# Editing a minibinder against a family 19 glycoside hydrolase

The target is a bacterial protein from glycoside hydrolase family 19, and the binder is a 71-residue minibinder.

Target sequence: MFGRFAIAESTLRVVHFIAQMMHESGALTREYENLNYSAQRLAQVWPCRFAPHGPLDPEAYANNPRKLANEVYGGRMGNTAPDDGYDYRGRGLLQLTGKGNYAAATCRVRCSLPGAPDFVREPDAVLAPAWCLAVAAAEWASRGCNELADANDLERITRRVNGGTTGLPERREWLRKTRLAWP

Starting binder: MSKEEKIELKRFQILAKSALDFVKDDSSPDEIEENIKKILRLIRLFLKAFGFPEEIVEEILKVIKEILKKY

The site is a largely hydrophobic surface of helices and loops. Binder helix 1 lies against target I18, M22, A27, W174 and W182, while helix 2 covers target F2, M21, L28, T29, P129 and L133. Every structure and outcome here is computed, and none comes from a lab experiment. Each design edits the incumbent, the best design so far, and is compared with it.

1. Would R41→M likely compromise the binder's hold? R41, on helix 2, only grazes target E31, L127 and P129. Unlikely; the hold is predicted to tighten. M41 packs against P129, probably because a flexible nonpolar side chain suits the proline ring better than a charged one. Nearby contacts shuffle: binder N35 gains a hydrogen bond to the target's A27 backbone, while K38 trades its bond to T29 for packing on L28. The edit is carried forward.

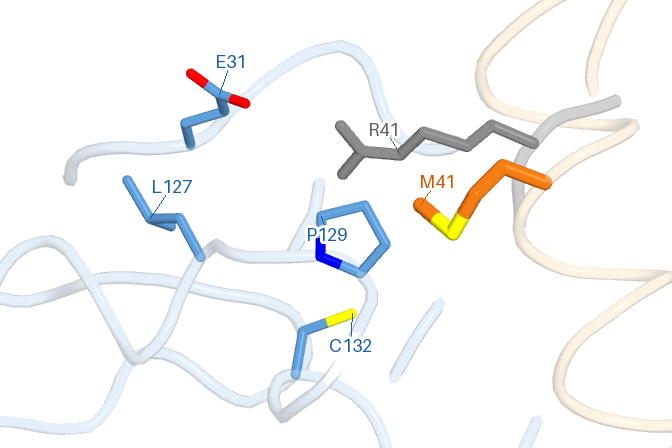
R41→M beside target E31, L127, P129 and C132, with the old side chain in gray, the new one in orange and target residues in blue. Here and below, any dashes link polar atoms that lie close in one sampled model; the discussion ignores those that don't recur across predictions.

2. What does K38→F do to affinity? K38 sits on helix 2 and leans on target L28. It lowers predicted affinity sharply. The model can no longer place the binder with confidence, so there are no new contacts to explain the loss. The incumbent stays.

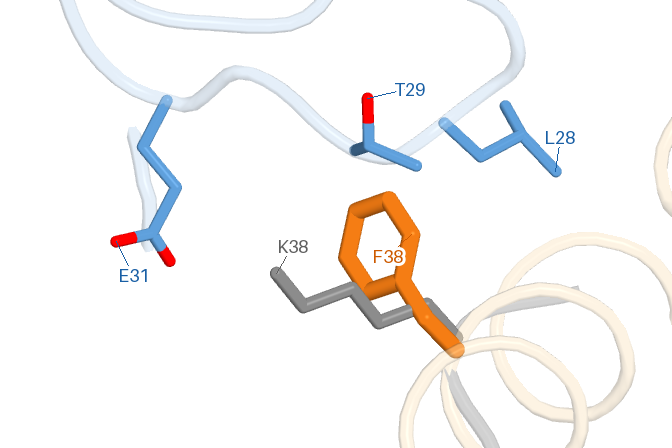
K38→F with target L28, T29 and E31.

3. Does F50→V hurt or help? F50, at the far end of helix 2, rests on target F2. It hurts predicted binding badly. V50 finds no stable contact, and both binder N35's hydrogen bond and L45's contact with target L133 disappear. Valine is probably too short to reach the surface that the ring covers.

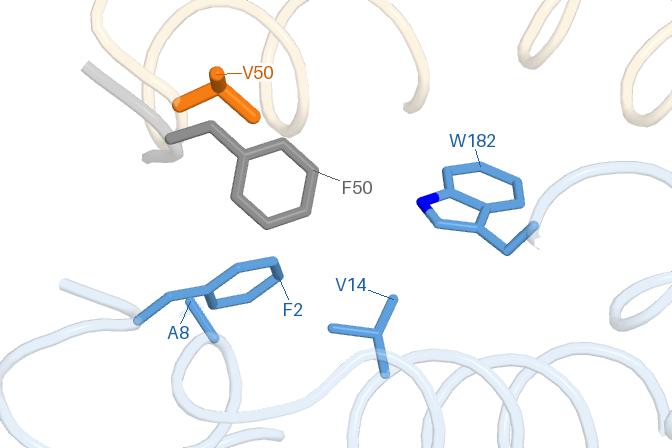
F50→V with target F2, A8, V14 and W182.

4. Can the N35→H variant out-bind the incumbent? N35, early in helix 2, hydrogen-bonds to the backbone of target A27. Yes, by prediction it can. H35 keeps that bond and also packs against target L28 and T29, though binder K38 lets go of L28. The imidazole ring seems to offer this loop a polar partner and a flat packing surface at once. This design becomes the incumbent.

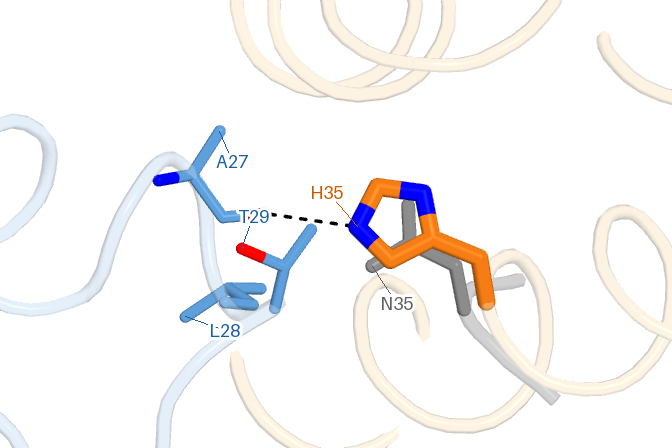
N35→H with target A27, L28 and T29.

5. Do L15→Q and F22→M together hurt binding? Both are on helix 1, where L15 touches target I18 and F22 spreads over G26, A27, E170 and W174. Yes, predicted binding suffers greatly, and no reliable pose emerges. A polar amide against isoleucine could be costly, as could the loss of a broad ring, but the pair cannot tell us which matters more.

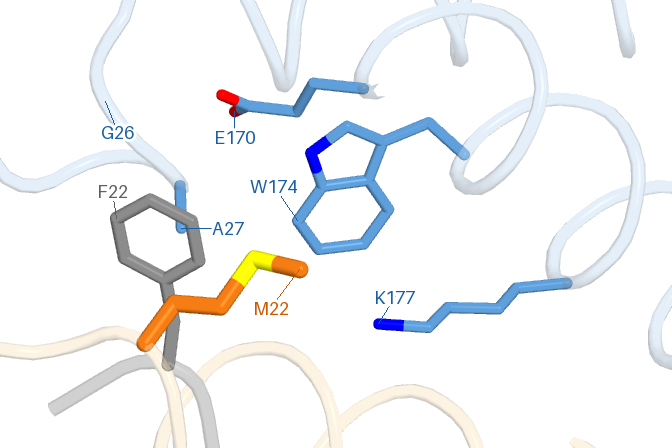
F22→M with target G26, A27, E170, W174 and K177.

6. Would E8→M with F50→R likely weaken the hold? Binder E8, on helix 1, brushes target W182, and F50 now sits against target F2 and A8. Yes, the modelled hold is far weaker. Neither new side chain settles on the target, although binder V23 picks up T29. A charge in place of F50's nonpolar contact is the natural suspect, but the edits are not separated here.

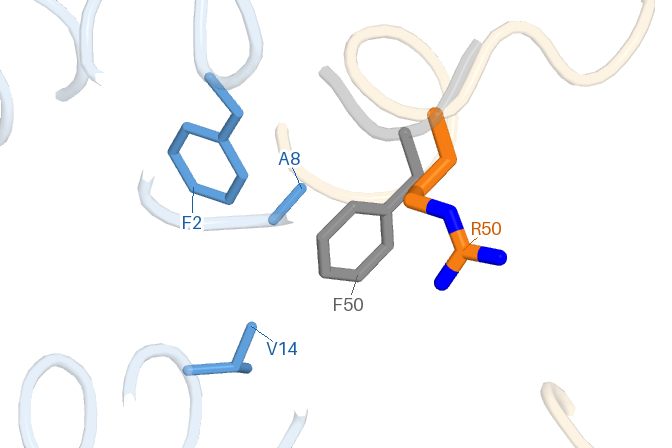
F50→R with target F2, A8 and V14.

7. What does F46→R do to affinity? F46, on helix 2, nestles among target F2, F17, I18, M21 and L133. Predicted affinity falls steeply, and the binder's placement becomes uncertain. These neighbours are all hydrophobic, so arginine would presumably have to bury its charge with nothing to balance it.

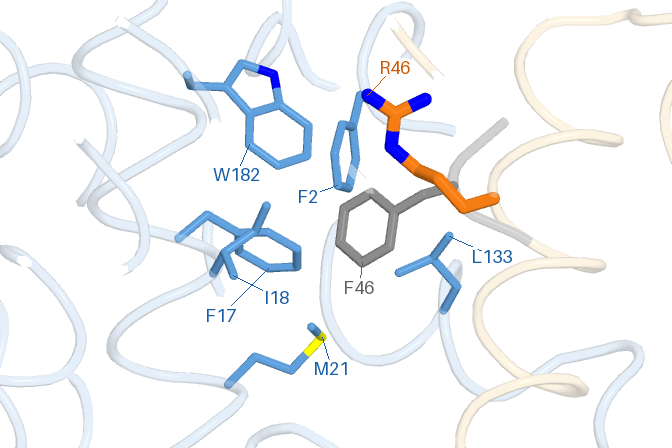
F46→R with target F2, F17, I18, M21, L133 and W182.

8. Does S18→L hurt or help? Binder S18 lies in the middle of helix 1, against target W174. It hurts, and the predicted loss is large. The binder adopts a different pose, with L18 touching target F2 and L133 instead. The original arrangement probably has room for only a small side chain beside the tryptophan.

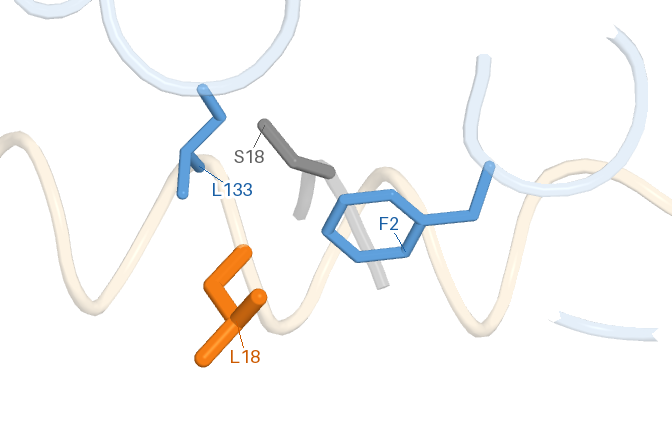
S18→L with target F2 and L133, the two binders superimposed.

9. Can a variant with L15→M and F50→Y out-bind the incumbent? L15 contacts target I18, and F50 contacts F2 and A8. No, it is predicted to fall far short. M15 keeps I18 and adds target M22, while Y50 keeps F2 but loses A8. Binder K38 regains target L28, and L42 comes off M21. The tyrosine hydroxyl may sit poorly in a nonpolar corner, though either edit could be responsible.

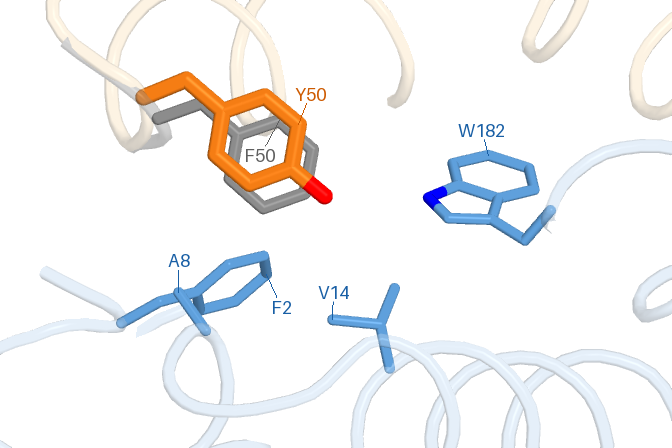
F50→Y with target F2, A8, V14 and W182.

10. Do F12→Y and A19→R hurt binding? On helix 1, F12 packs against target W182, and A19 lightly touches target M22, A27 and W174. Yes, expected binding is much worse, and the model finds no convincing pose. Arginine may crowd the space that alanine occupies, or the added hydroxyl may disturb the contact with W182. This design cannot distinguish the two.

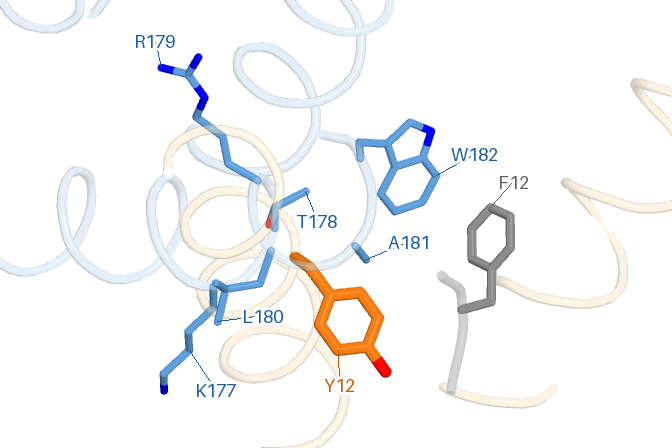
F12→Y with target K177 through W182, the two binders superimposed.

11. Would A19→G with F22→L likely compromise the hold? A19 skims target M22, A27 and W174, while binder F22 covers G26, A27, E170 and W174. Yes, the predicted hold loosens considerably. G19 skims the same residues, and L22 retains A27 and W174 but loses G26 and E170. Reduced coverage and glycine's tendency to destabilize helices could both contribute.

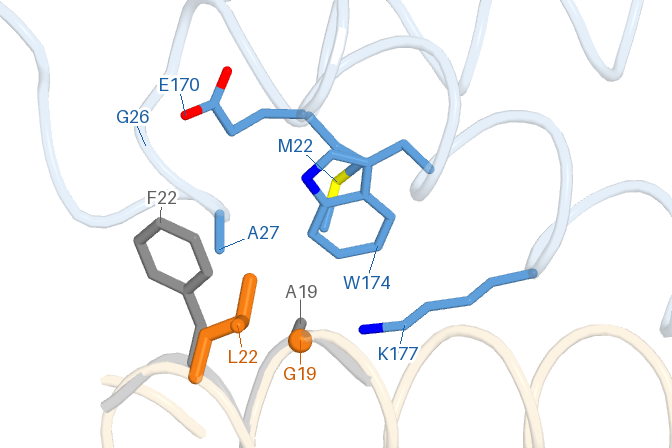
F22→L and A19→G with target M22, G26, A27, E170, W174 and K177.

12. What does F50→L do to affinity? The ring being replaced lies against target F2 and A8. It lowers predicted affinity, clearly though not drastically. L50 only just reaches those same residues. Leucine keeps the nonpolar character and extends farther than valine, which may explain the milder loss, but it seems unable to fill the space as phenylalanine does.

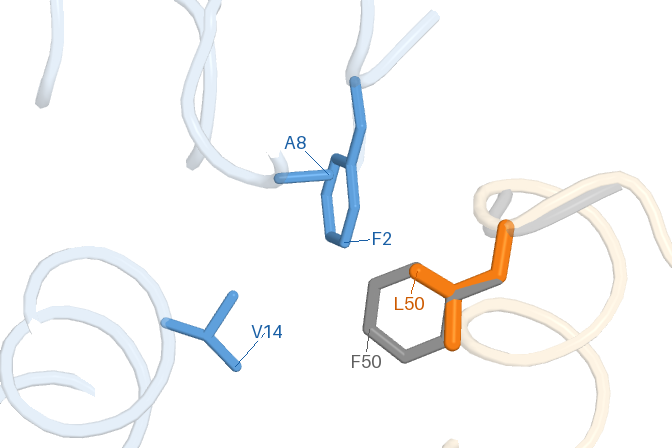
F50→L with target F2, A8 and V14.

13. Does F46→Y hurt or help? The edit adds a hydroxyl to the ring lodged among target F2, F17, I18, M21 and L133. It hurts severely in the prediction. Y46 keeps only F2 from that group and touches W182 instead. Binder L42, L45 and A49 also lose their contacts with target L93, L133 and F2, respectively. The pocket appears to reject even a small polar addition, in line with the arginine result.

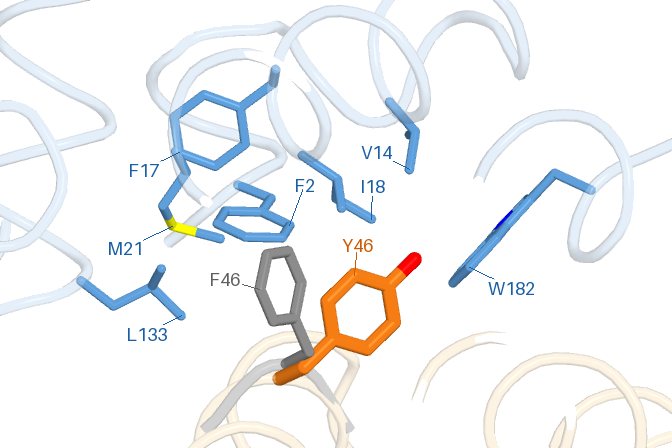
F46→Y with target F2, V14, F17, I18, M21, L133 and W182.

14. Can a variant with L42→V and L45→Q out-bind the incumbent? On helix 2, L42 touches target M21, L28 and L93, and L45 touches P129 and L133. Yes, by a wide predicted margin. V42 keeps M21 and L28 but gives up L93, while Q45 keeps both of leucine's partners. Elsewhere, binder A19 packs on target A27, V23 packs on T29, and K38 hydrogen-bonds to the T29 backbone. A smaller residue at 42 may let the binder settle closer to this loop, but neither edit is tested alone. Both are carried forward.

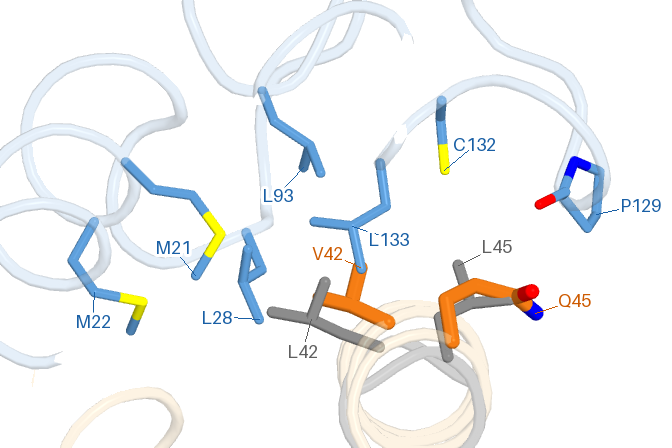
L42→V and L45→Q with target M21, M22, L28, L93, P129, C132 and L133.

15. Does E8→Y hurt binding? Binder E8 makes only glancing contact with target W182. No, predicted binding is essentially unchanged. Y8 packs on W182, binder L15 swaps target M22 for T178 and W182, and K38 adds packing on T29. Extra contact at the rim apparently buys little, and the incumbent stays.

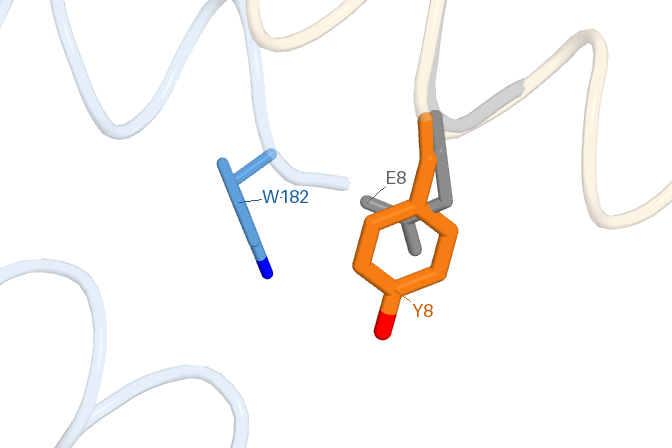
E8→Y with target W182.

16. Would K38→Y likely compromise the hold? In this incumbent, K38 hydrogen-bonds to the backbone of target T29. Unlikely; the modelled hold stays about the same. Y38 replaces the bond with packing on target L28 and E31, possibly an even trade, while binder A49 loses target M1. A ring can therefore fit here. The contrast with K38→F could reflect the hydroxyl or the edits adopted since then. The incumbent keeps its lysine.

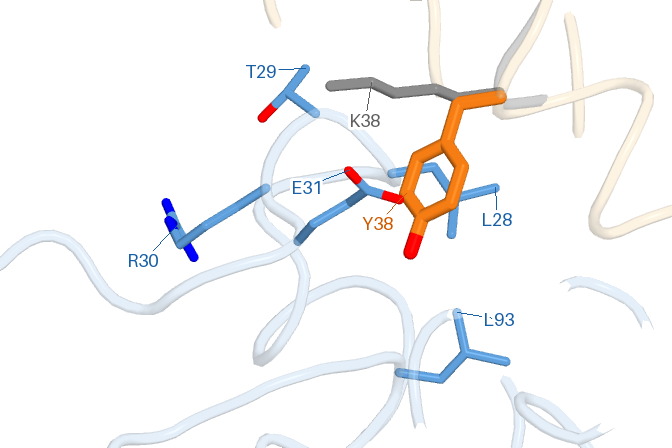
K38→Y with target L28, T29, R30, E31 and L93.

17. What does L15→Y do to affinity? L15 now packs against target I18 and M22. It greatly lowers predicted affinity. Y15 keeps both and adds M21, but binder S18, A19 and V23 lose target W174, A27 and T29, respectively. The bulkier ring probably props helix 1 away from the surface, gaining locally at its neighbours' expense.

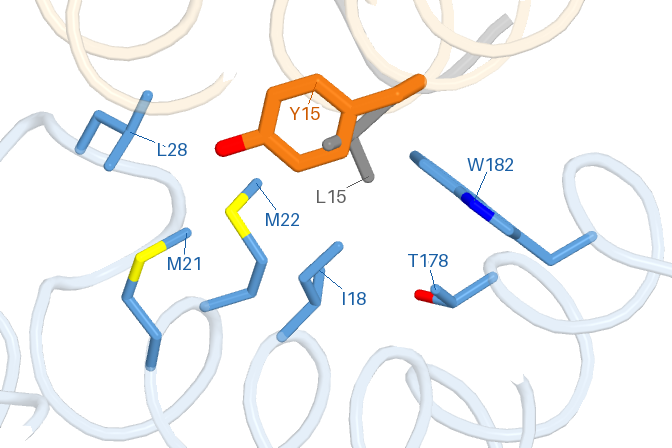
L15→Y with target I18, M21, M22, L28, T178 and W182.

The best design overall is design 14, which carries N35→H, R41→M, L42→V and L45→Q, all on helix 2. It is predicted to bind far better than the starting binder, and its interface is modelled with confidence.

Final binder: MSKEEKIELKRFQILAKSALDFVKDDSSPDEIEEHIKKILMVIRQFLKAFGFPEEIVEEILKVIKEILKKY

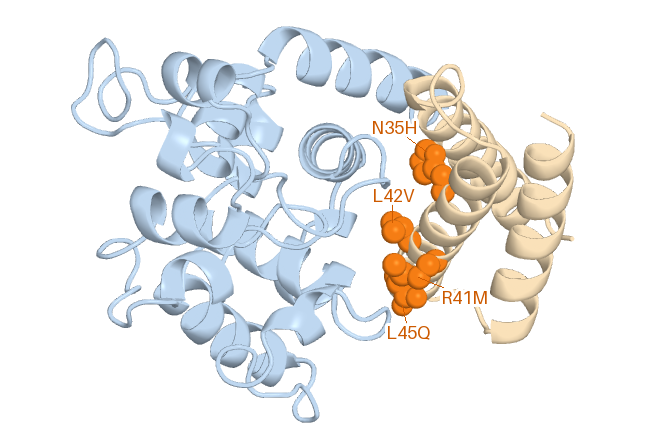
The final complex, with the target in pale blue, the binder in pale orange and side chains that differ from the start as orange spheres.

So what does this target want? The predictions favor phenylalanine at binder position 46, in the hydrophobic pocket formed by target F2, F17, I18, M21 and L133, and again at 50, against F2 and A8. Avoid polar or charged groups at 46 and smaller side chains at 50. Tyrosine and arginine at 50 also fare poorly, though only tested in pairs.

On helix 1, the predictions favor leucine at 15 against target I18 and M22, and a small serine at 18 against W174. Added bulk is costly at both. F12, A19 and F22 look worth keeping too, although each is changed only alongside another edit.

The predicted gains come from the rest of helix 2: histidine at 35 to bond and pack with the target's A27–T29 loop, methionine at 41 against P129, and valine at 42 paired with glutamine at 45. In that setting, tyrosine at 8 or 38 is tolerated but brings no advantage. The predictions favor edits that preserve the hydrophobic core and keep both helices seated, and an added contact alone is no sign of improvement.